The target was a bacterial diguanylate cyclase.

Target sequence: MMSTGIWLAIGCWWRSRGLLRERTRQSDSVGRWGGEEFLVLCPQTGLSQAEIGAERIRDAVGGRDFGLGHRLSLSAGVAELRPDDTPDSLLQRADEALYRAKRSGRDRVCVAP

Starting antibody Fv, numbered sequentially along each chain: VH: QVQLVQSGAEVKKPGSSVKVSCKASGGDFLLASISWVRQAPGQGLEWMGWISSLFVTTNYAQKFQGRVIITADESSNTAYMELNSLKSEDTAVYYCAKHYNMIIIFPGRTHTKGMDIWGQGTMVTVSS VL: DIVLTQTPLSLPVSLGDQASISCRSSQSLVFLFGITLLHWYLQKPGQSPKLLIYKVSNRASGVPDRFSGSGSGTDFTLKISRVEAEDLGVYFCSQADLRFRFTFGAGTKLELK

Predicted complex (target, then binder):
């Protein structure tokens, strides 16, 4: 039986520097997020706050009966916007942290350096 | 069915404070956030700030920074807005409204809404 | 802060007329992934505002299809194909930039001639 989980890549920021005003197509980056993977953007949220929120969501998901005959888990990768990030590099860092969460046993939150 | 129910009308003197409550019921509030929006008589809508208990964050409009305190009690699903140093210009109807502080992107689309549920409003009258 | 300018401020109509309300933003609302957080609200006399249109063109639950939203960049339009008595009230456009700092237009009062 496939163990199904929810996978979140989380990009967050307190301050923005024009990253949020996109002048080019972004569909290529979003098109890589398929299946049960979700991208979540959290404005006005620092890395510590985003990690706390992700852990709360993970706890709630793991503790809830969704009527599926098994419990769901949540794995998340969290990245905070850096001055030198582009939209794609922020998402890539969140995705890399998510990858580490999956590889380290799932059902956990990892933060990008 | 999600509902936001606010505390009753208040009459206040200049220089005092008011604290308005907003109790949420009838839904999953894990991802929800609460904004406070006011409307002076005959005027438009003015956003004051929001709280997200999920992330333990608040954000205040610049005009109200230093005078407004927005808090929440997760155990009772209640948000509060306290406005200090009241002036006659603060006479308004104060609304709470539910929204999300997250933009969730599904494959092929984005899902984010505005303030989709509003409380009934609380009239605060500031007069000497 | 982003300023939203609505025109007209008062829009007298006869029942059955088509109505068109403009909202112009002081800066582009096209953000990461083409996200535009431009919303419309209707406030009927004595009532709380109600969400009408979100993300430019999406009707909220229960909103009739005579309401449509359109636009991009800095220029947005709400149209009502045939005005009914229940449509009378004040229409507000709103934006939430990706810091989720909300601003509203001044409102457009839709009223009978």
């Amino acid at each position: 039986m496939m163990s199904t989980g929810i996978w979140l890549a989380i990009g967050c920021w307190w301050r923005s520097r024009g990253l949020l005003r996109e002048r080019t197509r972004q569909s290529d980056s979003v098109g890589r997020w398929g299946g049960e993977e979700f991208l979540v953007l959290c404005p006005q949220t620092g890395l510590s706050q985003a990690e706390i929120g992700a852990e709360r969501i993970r706890d709630a998901v793991g503790g809830r009966d969704f009527g599926l005959g098994h419990r769901l888990s949540l794995s998340a990768g969290v990245a905070e916007l850096r001055p030198d990030d582009t939209p794609d590099s922020l998402l890539q860092r969140a995705d890399e942290a998510l990858y580490r969460a999956k590889r380290s046993g799932r059902d956990r939150v990892c933060v990008a350096p | 069915q999600v509902q936001l129910v606010q505390s009753g009308a208040e009459v206040k003197k200049p220089g005092s404070s008011v604290k308005v409550s907003c109790k949420a019921s009838g839904g999953d509030f894990l991802l929800a956030s609460i904004s406070w929006v006011r409307q002076a008589p005959g005027q438009g809508l003015e956003w004051m700030g929001w709280i997200s208990s999920l992330f333990v964050t608040t954000n205040y409009a610049q005009k109200f920074q230093g005078r407004v305190i927005i808090t929440a009690d997760e155990s009772s699903n209640t948000a509060y807005m306290e406005l200090n140093s009241l002036k006659s210009e603060d006479t308004a109807v104060y609304y709470c409204a539910k929204h999300y502080n997250m933009i969730i992107i599904f494959p092929g689309r984005t899902h984010t809404k505005g303030m989709d549920i509003w409380g009934q409003g609380t009239m605060v009258t500031v007069s000497s | 802060d982003i300023v939203l300018t609505q025109t007209p401020l008062s829009l007298p109509v006869s029942l059955g007329d088509q109505a068109s309300i403009s909202c112009r933003s002081s800066q582009s609302l096209v953000f990461l992934f083409g996200i535009t957080l431009l919303h419309w609200y209707l406030q009927k006399p004595g009532q709380s505002p109600k969400l009408l249109i979100y993300k430019v063109s999406n009707r909220a639950s229960g909103v009739p299809d005579r309401f449509s939203g359109s636009g991009s960049g800095t220029d947005f339009t709400l149209k009502i194909s045939r005005v009914e008595a229940e449509d009378l009230g004040v229409y507000f456009c709103s934006q939430a930039d990706l810091r989720f700092r909300f601003t509203f237009g001044a409102g457009t009062k839709l009223e009978l001639k």

All structures and outcomes here were computed from models of the binding interface, not measured.

## Trial 1: heavy-chain 30, 56 and 106

With heavy-chain Leu30Ile, Val56Gly and Phe106Arg, predicted affinity stayed about the same. Ile30 rested against target Arg56, whereas leucine had only grazed target Ala60, and Gly56 gave up marginal contacts. Arg106 lay against target Phe38 as phenylalanine had, a reminder that arginine can also serve as a packing residue. The starting design remained the running best.

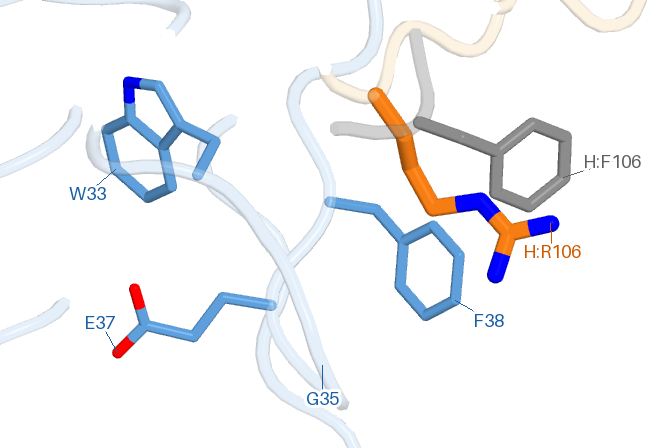
Heavy-chain Phe106Arg is shown with the old side chain in gray, the new one in orange, and target Trp33, Gly35, Glu37 and Phe38 in blue. These views use one predicted model apiece and draw its polar contacts as dashes; the text follows the consensus of the predictions, so the two can differ.

## Trial 2: heavy-chain 105, light-chain 32 and 98

Making heavy-chain Ile105Phe with light-chain Leu32Ile and Leu98Ser was predicted to improve binding. Phe105 kept the backbone hydrogen bond to target Leu39 and the packing against target Leu39 and Leu41, while also reaching Val30 in the same hydrophobic patch. Light-chain Ile32 traded a backbone hydrogen bond with target Leu20 for packing against it. Ser98 let go of that leucine but still bonded to target Trp13. No single mutation could be credited, and all three were carried forward.

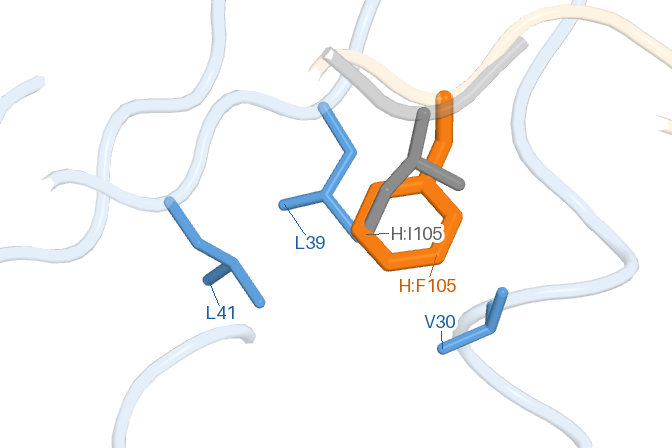
Heavy-chain Ile105Phe is shown with target Val30, Leu39 and Leu41.

## Trial 3: heavy-chain 57 and 105

Heavy-chain Thr57Ile and Phe105Asn rendered the modelled antibody far less potent at binding. Ile57 stayed on target Gln49 and added Thr45. Asn105 preserved the backbone bond to target Leu39 but lost the packing against Val30, Leu39 and Leu41. A polar amide is a poor partner for those side chains, making it the likelier cause. Neither mutation was kept.

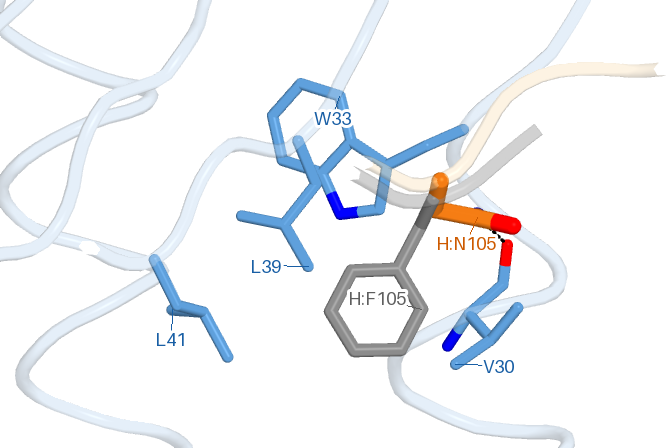
Heavy-chain Phe105Asn is shown with target Val30, Trp33, Leu39 and Leu41.

## Trial 4: heavy-chain 101, light-chain 27 and 32

Heavy-chain Asn101Glu with light-chain Gln27Asp and Ile32Phe left the predicted hold far looser than that of the running best. Glu101 lost faint contacts around target Cys42, and Asp27 lost glutamine's hydrogen bond to target Arg21, despite offering an opposite charge. Phe32 retained target Pro87 but not Leu20 or Leu41. The whole antibody shifted, and heavy-chain Trp50 and Asn59 came off target Gln44. The ring may have been too bulky for a site that accepted leucine and isoleucine. All three mutations were dropped.

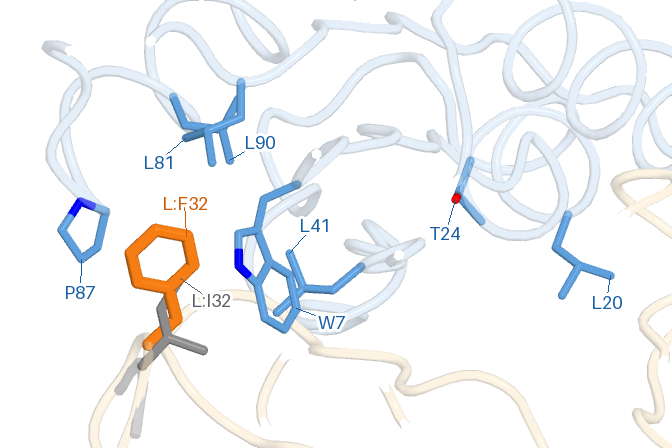
Light-chain Ile32Phe is shown with target residues including Trp7, Leu20, Leu41 and Pro87.

## Trial 5: heavy-chain 55, 102 and 104

For the variant with heavy-chain Phe55Ser, Met102Tyr and Ile104Met, the interface was predicted to bind far worse. Phe55 had nestled among target Cys42, Thr45, Gln49, Ala50 and Gly53, a space serine could hardly fill. Met102 had covered target Val40, and Ile104 target Phe38 and Val40. The variant could not be placed reliably on the target, so its new contacts were unknown. The running best stood.

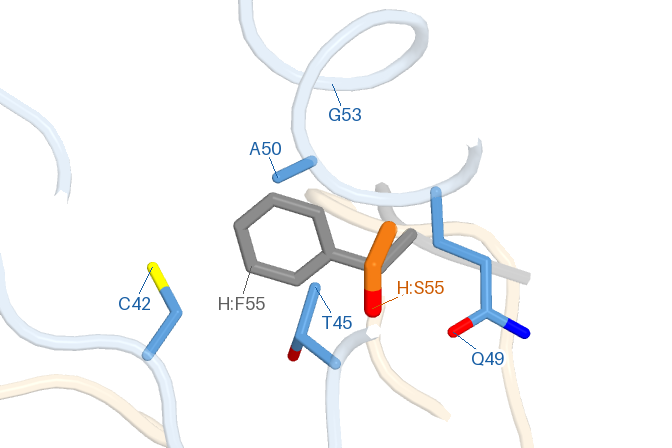
Heavy-chain Phe55Ser is shown with target Cys42, Thr45, Gln49, Ala50 and Gly53.

## Trial 6: heavy-chain 102 and 103

With heavy-chain Met102Ser and Ile103Trp introduced, computed affinity fell sharply. In the running best, Met102 lay against target Val40 and Ile103 paired its backbone with that of target Leu41. No dependable binding arrangement emerged for the variant. Removing a hydrophobic side chain and adding bulk next door may have disrupted the fit along this target strand. Both mutations were discarded.

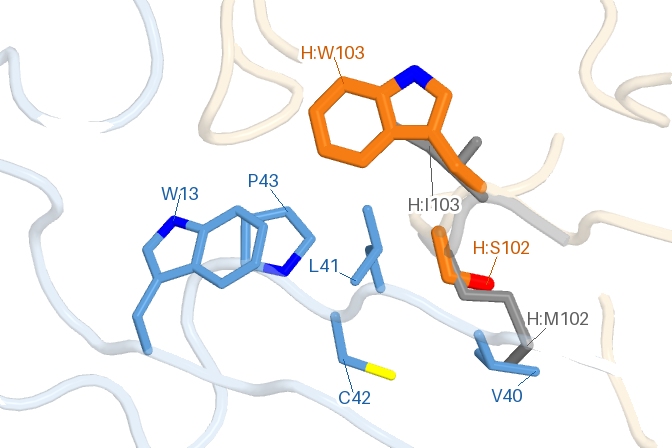
Heavy-chain Ile103Trp and Met102Ser are shown with target Trp13, Val40, Leu41, Cys42 and Pro43.

## Trial 7: heavy-chain 54, light-chain 33

Predicted affinity for the variant with heavy-chain Leu54Trp and light-chain Phe33Tyr went down steeply. Leu54 had fitted against Gly53, Arg56 and Ile57 on a target helix. Trp54 met only target Arg56 and Ala60, without the earlier backbone hydrogen bond. Tyr33 gained target Ser27 but lost Leu91. Extra bulk at the helix or a hydroxyl in a hydrophobic patch could each have contributed, and neither mutation was kept.

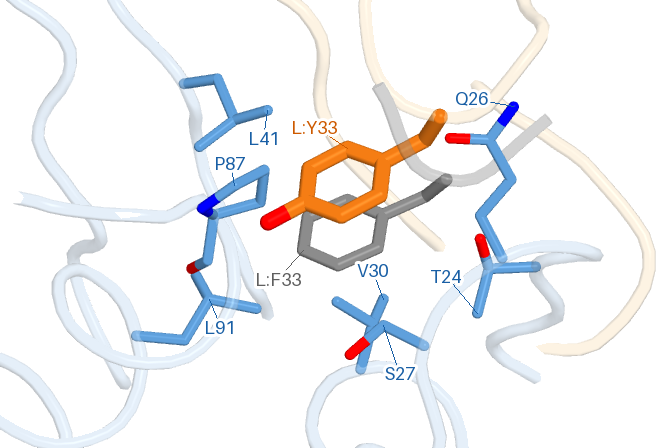
Light-chain Phe33Tyr is shown with target residues including Ser27, Val30, Leu41, Pro87 and Leu91.

## Trial 8: heavy-chain 55 and 102

Making heavy-chain Phe55Ser and Met102Val was expected to compromise binding severely. Serine removed the ring that had spanned target Cys42 and the helix around Ala50, while valine shortened the side chain that had reached target Val40. Lost packing was a plausible cause, but the modelled complex was too uncertain to show it. The running best was unchanged.

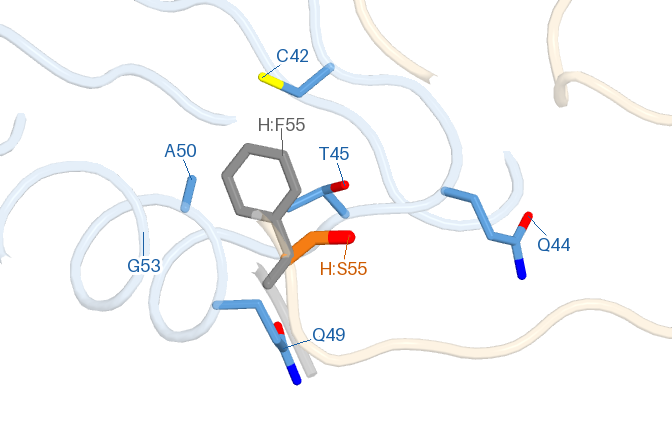
Heavy-chain Phe55Ser, with the variant laid onto the earlier design's pose, is shown with target Cys42, Gln44, Thr45, Gln49, Ala50 and Gly53.

## Trial 9: heavy-chain 55 and 103, light-chain 99

Heavy-chain Phe55Asn and Ile103Thr with light-chain Arg99Trp rendered the antibody a far weaker binder in the prediction. The mutations replaced the well-packed ring at 55, altered the residue paired with target Leu41, and removed a positive charge near target Arg15. Again there was no trustworthy placement from which to read new contacts. Small polar residues at heavy-chain 55 had consistently accompanied large losses, though never as lone mutations. None of the three was retained.

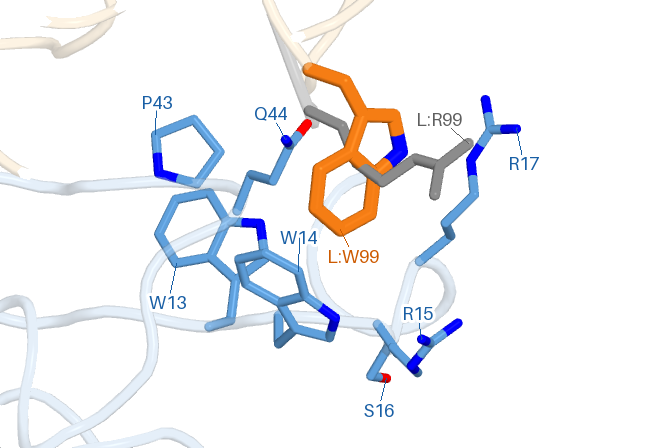
Light-chain Arg99Trp is shown with target residues including Trp14, Arg15, Pro43 and Gln44.

## Trial 10: heavy-chain 53 and 104

Heavy-chain Ser53Ala and Ile104Leu left the modelled hold looser. Ala53 kept the backbone hydrogen bond to target Arg56, while Leu104 stayed on target Phe38 but lost Val40. Heavy-chain Leu54 and Phe55 also lost packing against target Arg56 and Gln49, respectively. Even conservative changes apparently could disturb other parts of the interface, and both were set aside.

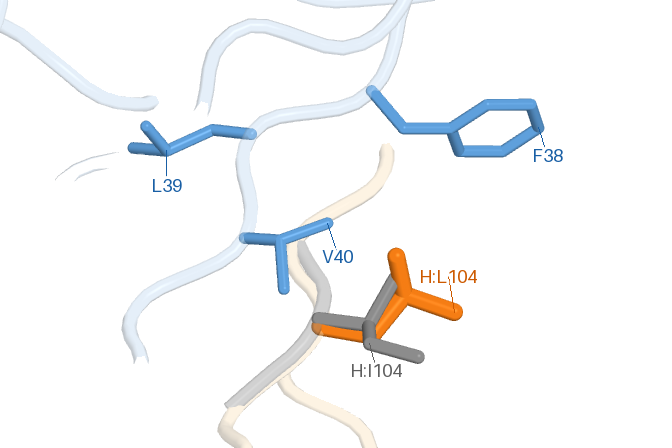
Heavy-chain Ile104Leu is shown with target Phe38, Leu39 and Val40.

## Trial 11: heavy-chain 53, light-chain 100

With heavy-chain Ser53Trp and light-chain Phe100Tyr, the interface was predicted to bind about as well as before. Trp53 preserved the backbone bond to target Arg56, and Tyr100 sat against target Pro43 as phenylalanine had, although heavy-chain Leu54 lost its packing against target Arg56. The tryptophan added no contact, suggesting that it pointed away from the target. Neither mutation was adopted.

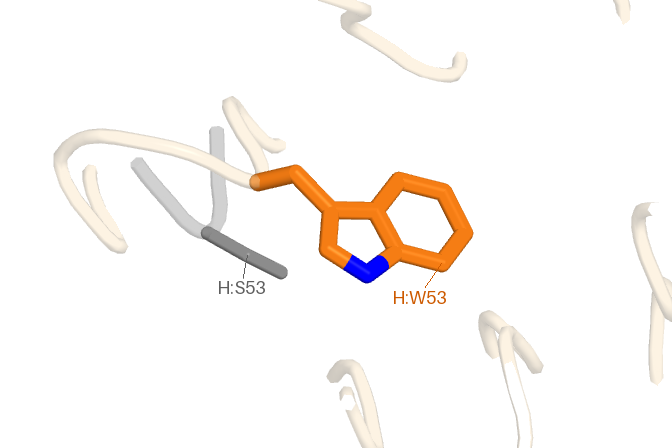
Heavy-chain Ser53Trp is shown with no target residue close enough to be drawn.

## Trial 12: heavy-chain 55 and 106

With heavy-chain Phe55Leu and Phe106Leu introduced, predicted affinity fell. Leu106 maintained the contact with target Phe38. Leu55 still met target Cys42 and Thr45 but no longer reached Gln49, Ala50 or Gly53 on the helix. This suggested that position 55 needed the size and shape of the ring as well as its hydrophobicity. The running best kept both phenylalanines.

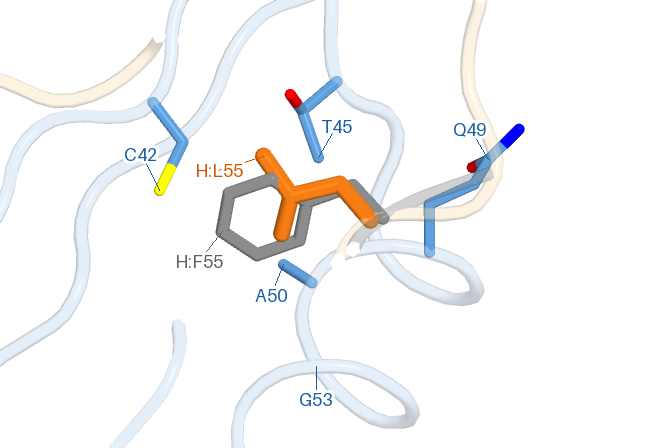
Heavy-chain Phe55Leu is shown with target Cys42, Thr45, Gln49, Ala50 and Gly53.

## Trial 13: light-chain 99

Predicted affinity for the light-chain Arg99Ser variant went up. Arg99 had held a positive charge close to target Arg15, whereas serine merely brushed target Trp14, Pro43 and Gln44. Light-chain Val30 also gained contact with target Glu22. Here the gain belonged to a single mutation, probably through relief of charge repulsion. Tryptophan had also removed the charge in trial 9, but its bulk or the accompanying mutations may have masked any benefit. Ser99 joined the running best.

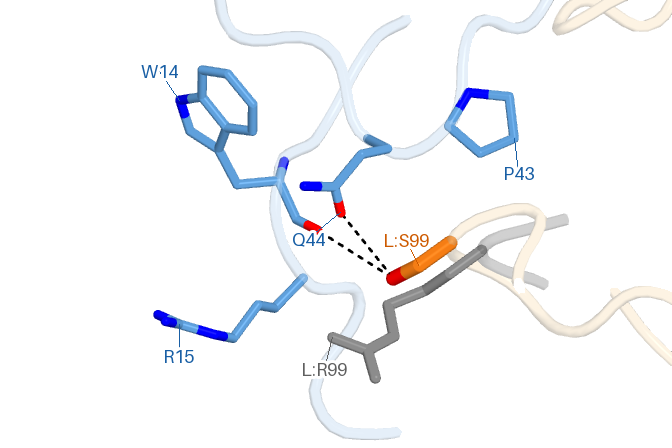
Light-chain Arg99Ser is shown with target Trp14, Arg15, Pro43 and Gln44.

## Trial 14: heavy-chain 56 and 107

Making heavy-chain Val56Gly and Pro107Arg was predicted to improve binding. Pro107 had simply leaned on target Gly34. Arginine, which has the backbone NH that proline lacks, formed a backbone hydrogen bond with that glycine and a salt bridge with target Glu36. Nearby, heavy-chain Phe106 gained target Glu37, while heavy-chain Ile104 lost target Val40. Gly56 surrendered only glancing contacts, so Arg107 seemed the likelier contributor, though it was not tried alone. Both were carried forward.

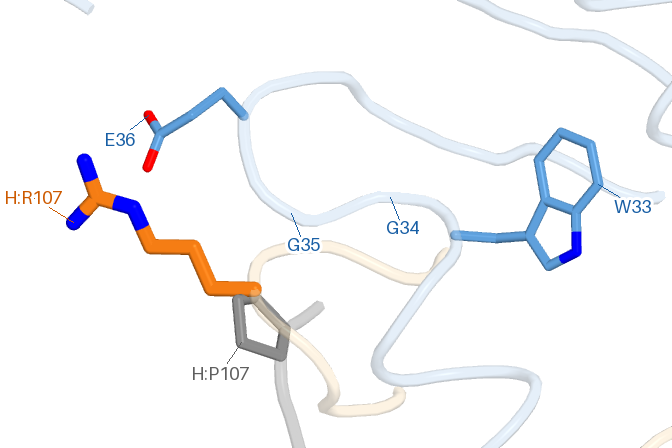
Heavy-chain Pro107Arg is shown with target Trp33, Gly34, Gly35 and Glu36.

## Trial 15: heavy-chain 105 and 112

Heavy-chain Phe105Ile and Thr112Tyr left the predicted hold tighter than that of the running best. The restored Ile105 kept its backbone bond and packing with target Leu39 but gave up Val30 and Leu41, while heavy-chain Ile104 gained packing against target Phe38. Neither threonine nor tyrosine at 112 made lasting contact with the target. The contacts did not readily explain the gain, which also cautioned against crediting Phe105 for trial 2. Both mutations were kept.

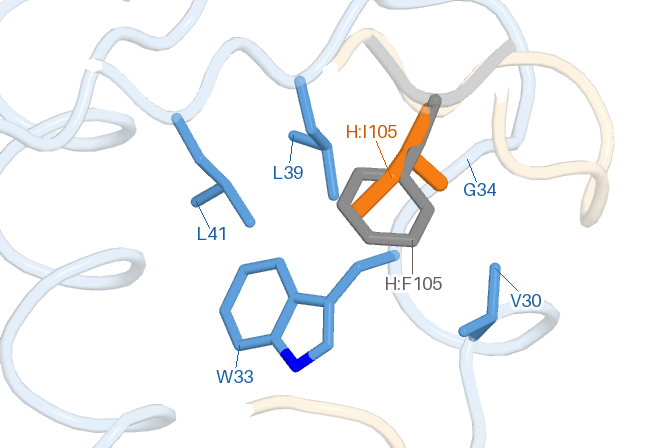
Heavy-chain Phe105Ile is shown with target Val30, Trp33, Gly34, Leu39 and Leu41.

## The resulting design

The design from trial 15 was the overall best, with far better predicted binding than the start. It carried heavy-chain Val56Gly, Pro107Arg and Thr112Tyr, and light-chain Leu32Ile, Leu98Ser and Arg99Ser.

Final sequence: VH: QVQLVQSGAEVKKPGSSVKVSCKASGGDFLLASISWVRQAPGQGLEWMGWISSLFGTTNYAQKFQGRVIITADESSNTAYMELNSLKSEDTAVYYCAKHYNMIIIFRGRTHYKGMDIWGQGTMVTVSS VL: DIVLTQTPLSLPVSLGDQASISCRSSQSLVFIFGITLLHWYLQKPGQSPKLLIYKVSNRASGVPDRFSGSGSGTDFTLKISRVEAEDLGVYFCSQADSSFRFTFGAGTKLELK

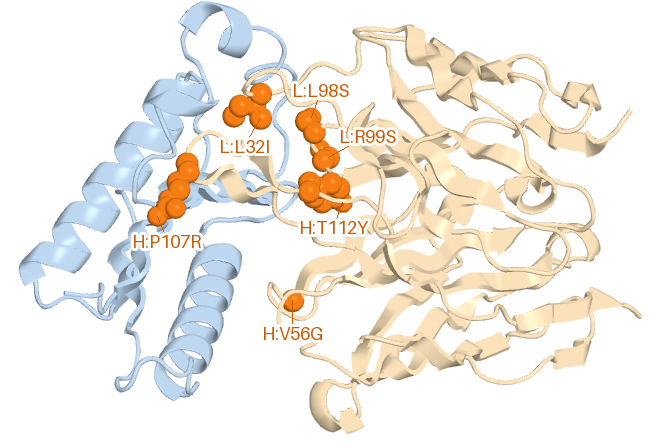
The final complex is shown with the target in pale blue, the antibody in pale orange, and side chains that differ from the start as orange spheres.

## What the predictions favored

The predictions favored a heavy-chain loop running along the target strand from Phe38 to Leu41, with backbone hydrogen bonds from Ile103 and Ile105 and hydrophobic side chains from 102 to 105. Either isoleucine or phenylalanine served at 105. Heavy-chain Arg107 extended the backbone pairing to target Gly34, although its salt bridge did not persist in the final model.

Against the target helix, the preferred residues were heavy-chain Leu54 and an aromatic Phe55. Heavy-chain Asp28 and Glu74, never varied, supplied salt bridges to target Arg64 and Arg56. On the light chain, the models favored an aliphatic residue at 32 against target Leu20, Leu41 and Pro87, phenylalanine at 33 against target Val30 and Leu91, and a small neutral residue at 99.

The predictions argued against a positive charge beside target Arg15. Less certainly, because the mutations came in groups, they also disfavored small or polar residues at heavy-chain 55, 102 and 105, and added bulk at heavy-chain 54 and 103 or light-chain 32 and 33.